User: The target is a putative pre-16S rRNA nuclease from Gammaproteobacteria.

Target sequence: MGNIMTTILAIDYGQKKIGLAVGQMITQTAQPLDVIFIKGDFWLKINKIFKEWQPAAVVIGEPKLADDTPHPLEKLIESFIFELKKRYNVKIYRENEAFTSFEASQYHTGANYNKPVDAHAAAIILESWMRANHA

Starting binder: SDEEALRKQVPFTRDILAVLKKMIRKLGDPPDLVAGLQALYDQLEAYKKVPVDDRPAARTALQQNIDALHARIQRAAQ

Modelled complex:
């Protein structure tokens, strides 16, 4: 048992950008929300998302290389998770994101294509996590 | 923008209520649960008119009421 929170925020943390999606366990669906560039005080933009959506939990994609070699972003993701916990006191889940043609195709250029793709990657992460944690 | 957030939040919430409606219908539409769902639809309509500064509190209240009705539905299904 357990009350499934109505709002879960998913984060695809990249080198230069953060993709965002929101979803809920009761519908088993997620939708792309936005992309935030990692420059300046991007925490102001993250705080605005938390104020607007008040997520009960966060799912963060954690890409790993083949053979479980840690991804180069691992230390940055750990620091980001630490800041999230410090600022919002929310439960954080990690979803292992295997390298696939998905990652290669999702980071190809194109202003409109690039922006929706990063937020869609976050939505895919959330849907994958929800499937694995479905009771 | 604040207007764009609202535009995404309303359908997001309406989809949740649609699932609750289907769950209640599978139980034979118990009157107390039907009334609870109607109150949530009314609360969502009121949410559309909440001033921006008050939206975080109003959204928290709406989320809590959704969770409460969901728990009532689950108990009724046992």
């Amino acid at each position: 048992m357990g009350n499934i929170m109505t709002t879960i925020l998913a984060i695809d943390y990249g080198q230069k950008k953060i993709g965002l999606a929101v979803g809920q366990m009761i519908t088993q669906t997620a939708q792309p929300l936005d992309v935030i560039f990692i420059k300046g005080d991007f925490w102001l933009k993250i705080n605005k998302i938390f104020k607007e959506w008040q997520p009960a939990a966060v799912v963060i994609g954690e890409p790993k290389l083949a053979d479980d070699t840690p991804h180069p972003l691992e230390k940055l993701i750990e620091s980001f998770i630490f800041e999230l916990k410090k600022r919002y006191n929310v439960k954080i889940y990690r979803e292992n994101e295997a390298f696939t043609s998905f990652e290669a195709s999702q980071y190809h250029t194109g202003a409109n294509y690039n922006k929706p793709v990063d937020a869609h990657a976050a939505a895919i992460i959330l849907e994958s996590w929800m499937r694995a944690n479905h009771a | 923008s604040d207007e764009e957030a609202l535009r995404k939040q309303v359908p997001f919430t309406r989809d949740i209520l649609a699932v609750l409606k289907k769950m209640i219908r599978k139980l034979g539409d118990p009157p107390d649960l039907v009334a609870g769902l109607q109150a949530l639809y009314d609360q969502l309509e009121a949410y559309k008119k909440v001033p921006v500064d008050d939206r975080p509190a109003a959204r928290t209240a709406l989320q809590q009421n959704i969770d409460a009705l969901h728990a009532r539905i689950q108990r009724a299904a046992q």

None of these binders has been made or assayed, so all structures and outcomes are predictions.

What does V19M do in the binder's first helix?

Expert: The starting binder has no reliable placement on the target, so V19 has no assignable contacts. The substitution is predicted to be harmful. The placement stays uncertain with methionine, leaving the result unexplained.

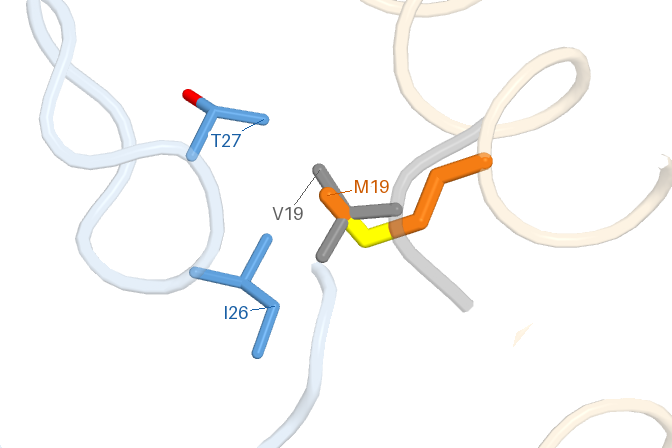
V19M, with the old side chain in gray, the new one in orange, and target I26 and T27 in blue. Only one of the repeated predictions is pictured each time, with dashes for its possible hydrogen bonds; the discussion ignores those that don't recur across predictions.

User: What about R59E with D67T, in helix 3?

Expert: Neither original residue has a dependable partner. The pair is predicted to be harmful, and the binder still finds no definite position.

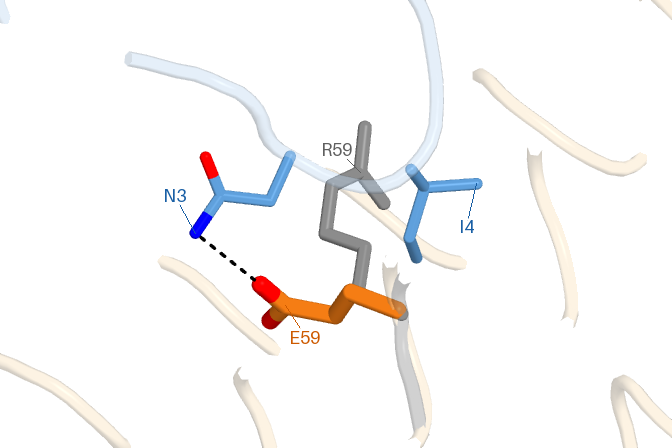
R59E near target N3 and I4, with the old binder overlaid on the new pose.

User: And D15E in helix 1 with R59P?

Expert: Again there are no trustworthy contacts to start from, and the prediction is harmful. Docking remains unresolved. Proline may disturb helix 3, but its effect cannot be separated from that of D15E.

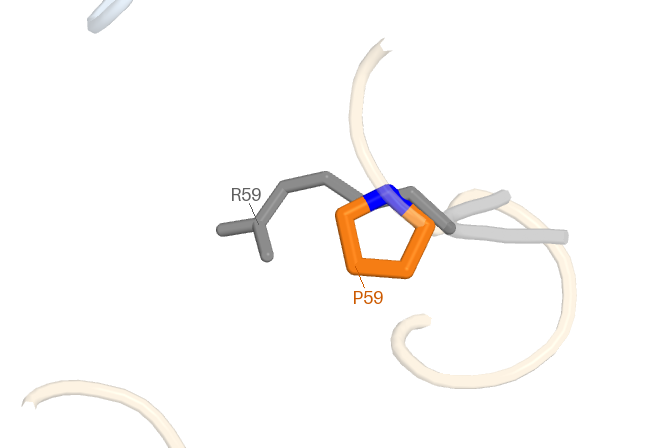
R59P, with the old binder overlaid on the new pose and no target residue nearby.

User: How does F12A in helix 1 fare with Q63Y in helix 3?

Expert: What F12 and Q63 touch is uncertain. This design is predicted to be harmful, with no settled interface to show why. The starting binder remains the parent sequence.

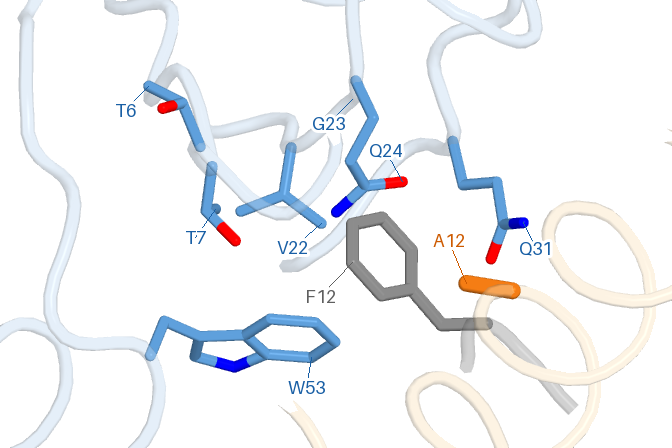
F12A with target T6, T7, V22, G23, Q24, Q31 and W53.

User: What happens with K26E in helix 1 and R59F?

Expert: Neither K26 nor R59 has a defined partner. Replacing them is predicted to be very helpful, and this design becomes the parent sequence. The binder now settles with F59 against target W53, while E26 makes no lasting contact. An aromatic ring plausibly suits that tryptophan better than arginine, glutamate or proline, although K26E may also contribute.

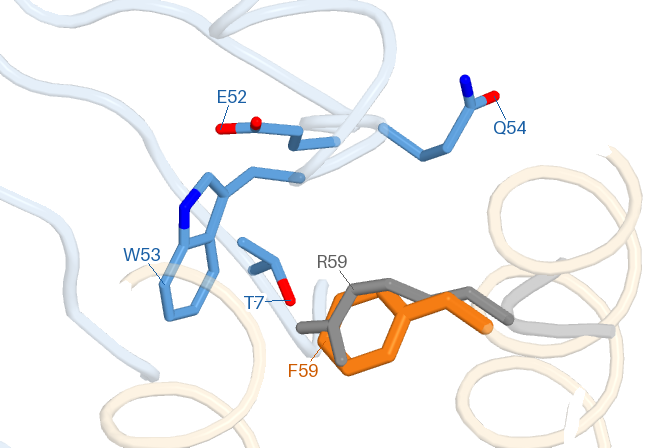
R59F with target T7, E52, W53 and Q54.

User: From there, what do D15N and F59L do?

Expert: D15 grazes target Q24 and T27, and F59 rests on target W53. The combination is predicted to be very harmful. The binder loses its defined placement, perhaps because leucine lacks a flat aromatic face, though D15N could share the blame.

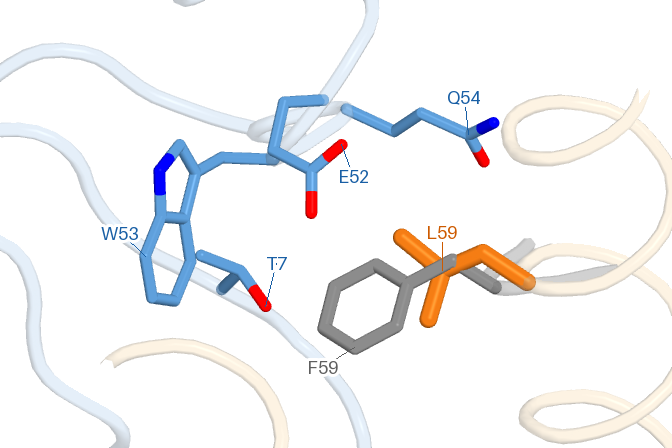
F59L with target T7, E52, W53 and Q54.

User: What about T13I alone, in helix 1?

Expert: T13 has no consistent contact with the target. The substitution is predicted to be helpful and joins the parent sequence. I13 has no consistent partner either, so contacts do not explain the gain. Isoleucine may support the helix or the binder's core better.

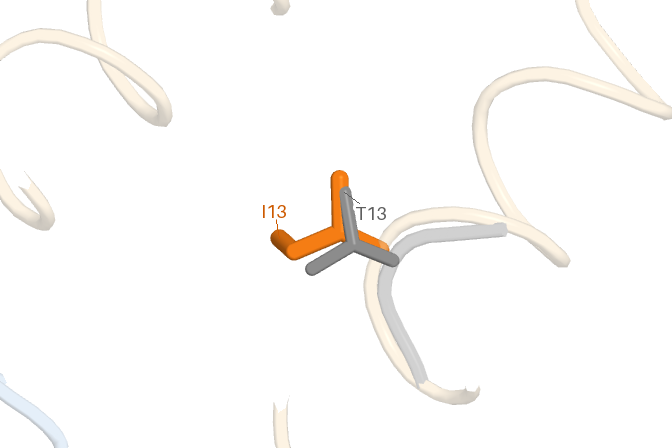
T13I, with no target residue close enough to draw.

User: And D67E with H70D, both in helix 3?

Expert: D67 brushes target T6, while H70 lies against target I4 and I26. Together the substitutions are predicted to be harmful. E67 meets target M5, and D70 keeps only I4. Among other shifts, binder I16 leaves target I26 for I4, and binder Q63 loses its hydrogen bond to target T7. A carboxylate may be a poor match for those isoleucines.

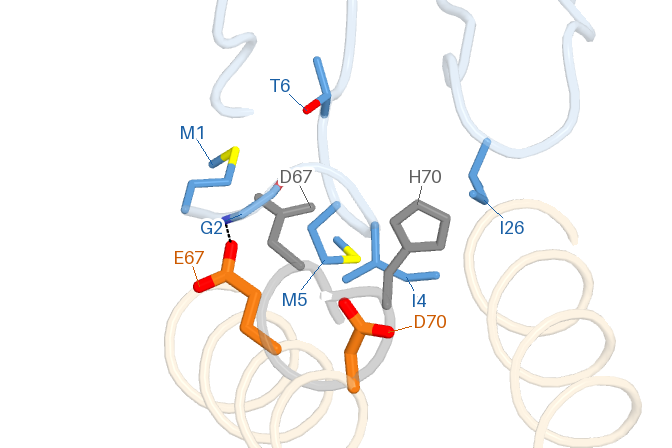
D67E and H70D with target M1, G2, I4, M5, T6 and I26.

User: What does R25E do in helix 1?

Expert: R25 does not steadily engage the target. Reversing its charge is predicted to be harmless, with no real gain, so the parent sequence keeps arginine. E25 is equally uninvolved, which probably accounts for the tolerance.

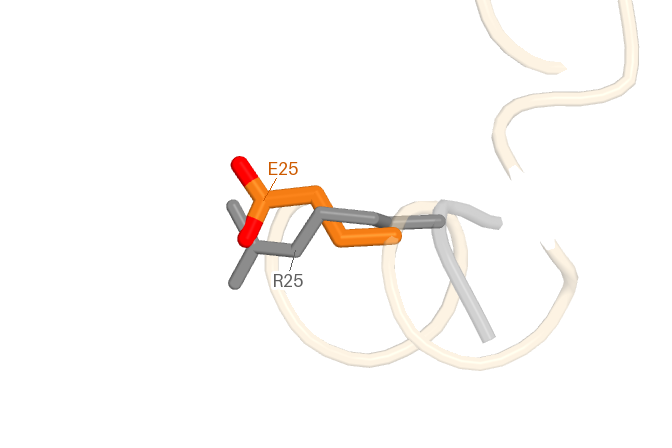
R25E, with no target residue within drawing range.

User: How about K8F in helix 1 with F59H?

Expert: K8 hydrogen-bonds to the backbone of target L33, and both K8 and F59 lean on target W53. A very harmful effect is predicted, and no reliable binding position survives. Losing the lysine's bond or putting a more polar ring at position 59 could each be responsible.

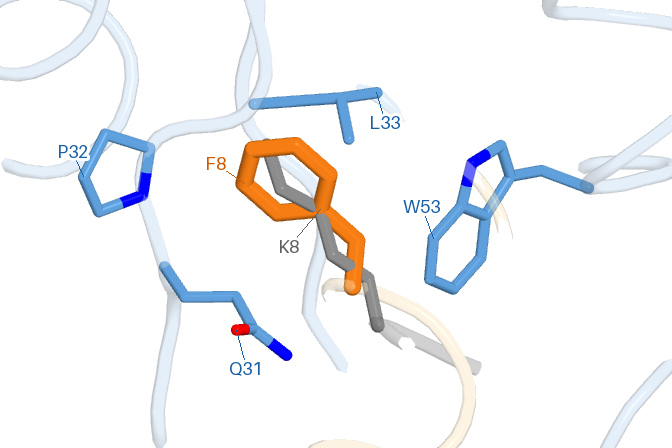
K8F with target Q31, P32, L33 and W53.

User: And P56V in helix 3?

Expert: P56 sits against target K51. Valine there is predicted to be harmful. It keeps that contact, and its backbone gains a hydrogen bond to target Q54, but binder Q63 loses its bond to target T7 and binder H70 leaves target I26. Proline may help set the angle of this helix.

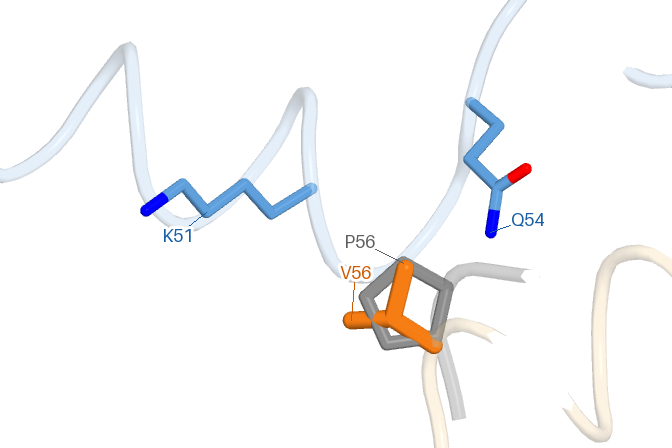
P56V with target K51 and Q54.

User: What comes of A5R in helix 1?

Expert: A5 touches target E52. The substitution is predicted to be harmful, even though arginine forms salt bridges with target D34 and E52 and reaches L33 and I49. Binder L6 and K8 also gain contacts, but I16 and H70 release target I26, and Q63 no longer bonds to target T7. The long side chain may tilt the binder, trading away more valuable interactions.

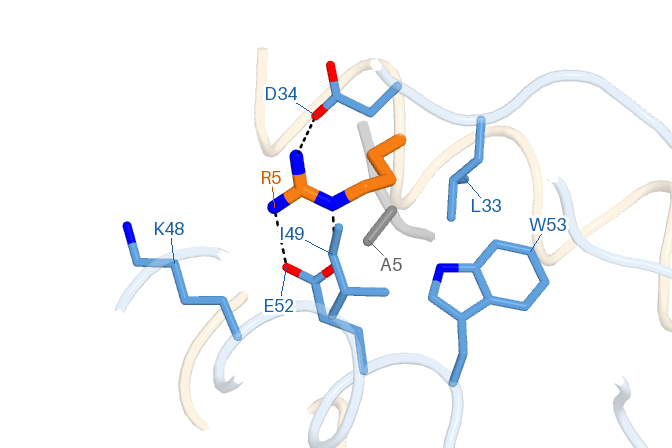
A5R with target L33, D34, K48, I49, E52 and W53.

User: What about P11A in helix 1 with Y41Q in helix 2?

Expert: Neither residue holds a contact with the target. The pair is predicted to be helpful, and both enter the parent sequence. The new residues also lack steady partners, and binder A5 slips off target E52, so the interface offers no explanation. Removing a proline may regularize helix 1, but neither substitution appears alone.

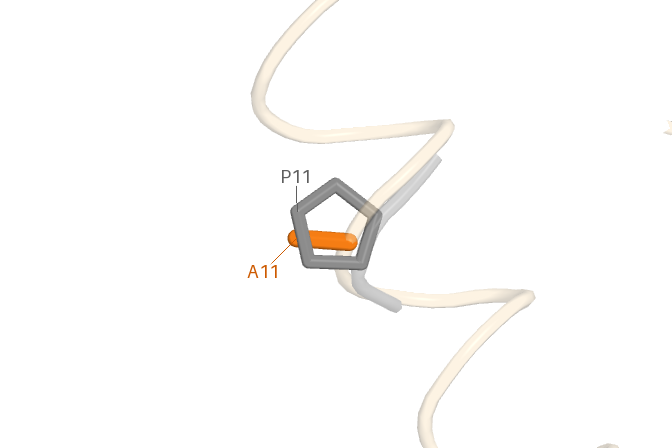
P11A, with no target residue near enough to show.

User: How do D2E and K8D fare in helix 1?

Expert: D2 forms a salt bridge with target K48, close to the like-charged E52. K8 bonds to the backbone of target L33 and touches W53. This design is predicted to be harmful. E2 keeps the same partners, while D8 still touches L33 and W53 and gains a salt bridge to target K115 and a bond from its backbone to target Q31. The hydrogen bond to L33 disappears, which may outweigh those gains.

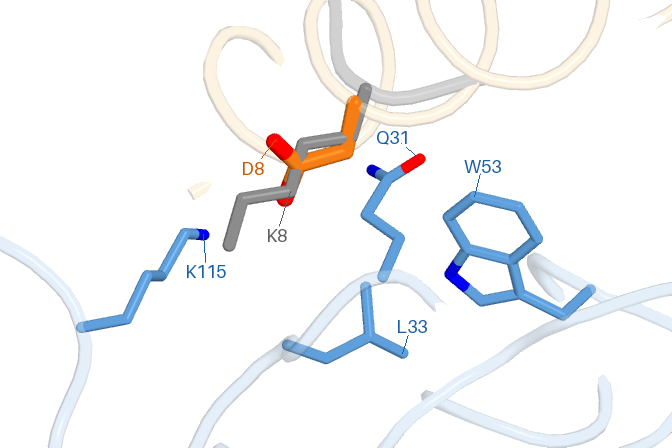
K8D with target Q31, L33, W53 and K115.

User: And F12W with Q63H?

Expert: F12 nestles among target T7, V22, G23, Q24 and W53, while Q63 hydrogen-bonds with target T6, T7 and the Q54 backbone. Changing both is predicted to be very harmful. W12 exchanges V22 and G23 for target Q31, and H63 merely touches target M5. Tryptophan may be too bulky for the site, and histidine seems unable to reproduce glutamine's bonds.

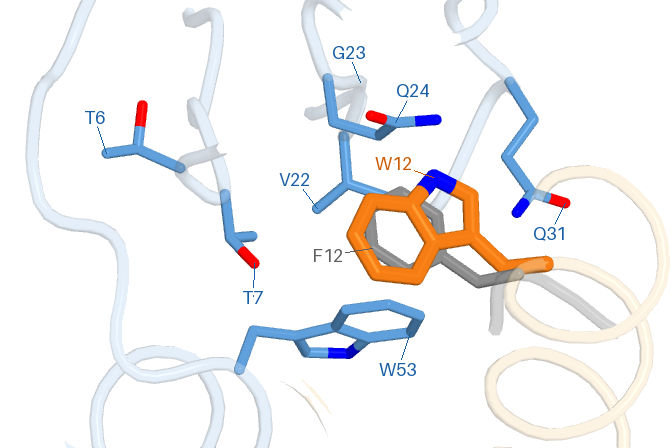
F12W with target T6, T7, V22, G23, Q24, Q31 and W53.

User: What about F12M with Q63K?

Expert: F12 and Q63 start with those same contacts, and this pair is predicted to be harmful, though less severely. M12 retains only target Q24 and W53. K63 meets target M5 and keeps the Q54 bond but loses T6 and T7. Binder V19 and H70 also part from target T27 and I26, respectively. These flexible side chains probably fit less closely than the ring and amide.

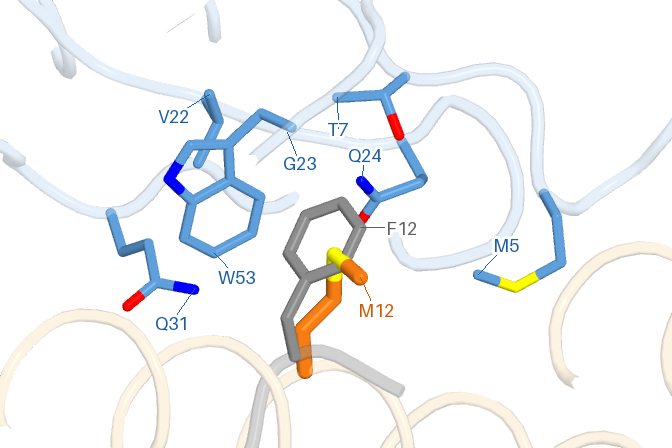
F12M with target M5, T7, V22, G23, Q24, Q31 and W53.

User: What do Q9L in helix 1 and D67N do?

Expert: Q9 hydrogen-bonds to the backbone of target E52 and lies against W53, while D67 now bonds to target T6. The predicted effect is very harmful. L9 keeps only the W53 contact, and N67 shifts to target M5. Leucine's side chain cannot hydrogen-bond, and the loss of either bond could matter.

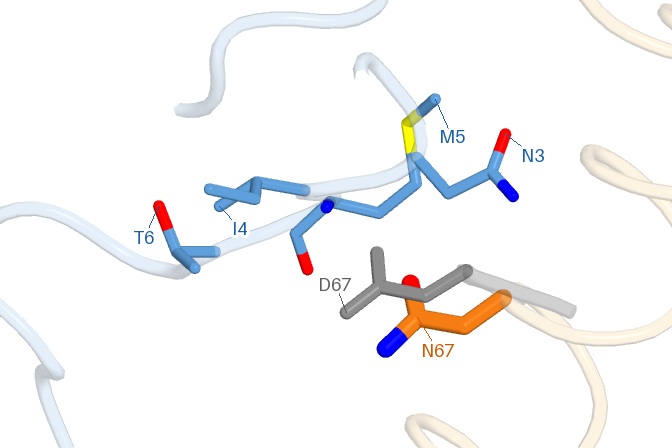
D67N with target N3, I4, M5 and T6.

User: Which design is best overall?

Expert: It is the one carrying P11A, T13I, K26E, Y41Q and R59F, which together are predicted to be very helpful relative to the start and give a confidently modelled interface.

Final sequence: SDEEALRKQVAFIRDILAVLKKMIRELGDPPDLVAGLQALQDQLEAYKKVPVDDRPAAFTALQQNIDALHARIQRAAQ

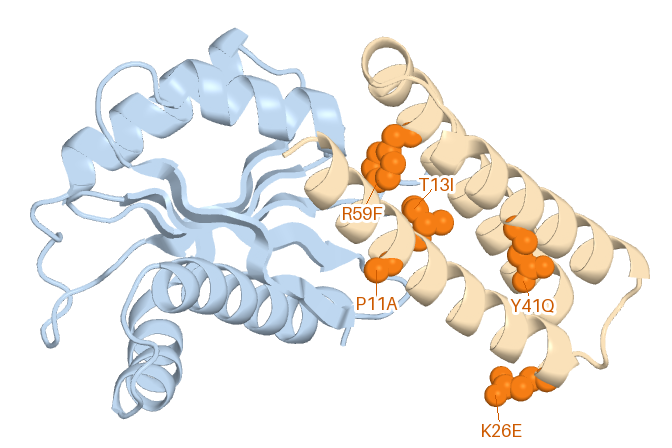
The final complex, with the target in pale blue, the binder in pale orange and the substituted side chains as orange spheres.

User: What does this target want from a binder?

Expert: The predictions favor helices 1 and 3 surrounding target W53, with phenylalanine at binder positions 12 and 59 and the hydrogen-bond donors K8 and Q9 reaching the target's backbone. Binder I16, V19, L20 and H70 cover target I26 with largely nonpolar surfaces. The binder's polar T60, Q63 and D67 bond with the patch formed by target T6, T7 and Q54, while binder D2 pairs with target K48 and binder P56 rests on target K51. Substitutions outside the interface can also help, possibly by steadying the fold.

The predictions disfavor arginine at binder position 5 and valine at 56. With less certainty, since the substitutions come in pairs, they also argue against replacing either phenylalanine, putting an acid at 8 or 70, or giving up the hydrogen bonds at 9, 63 and 67, even in exchange for new contacts.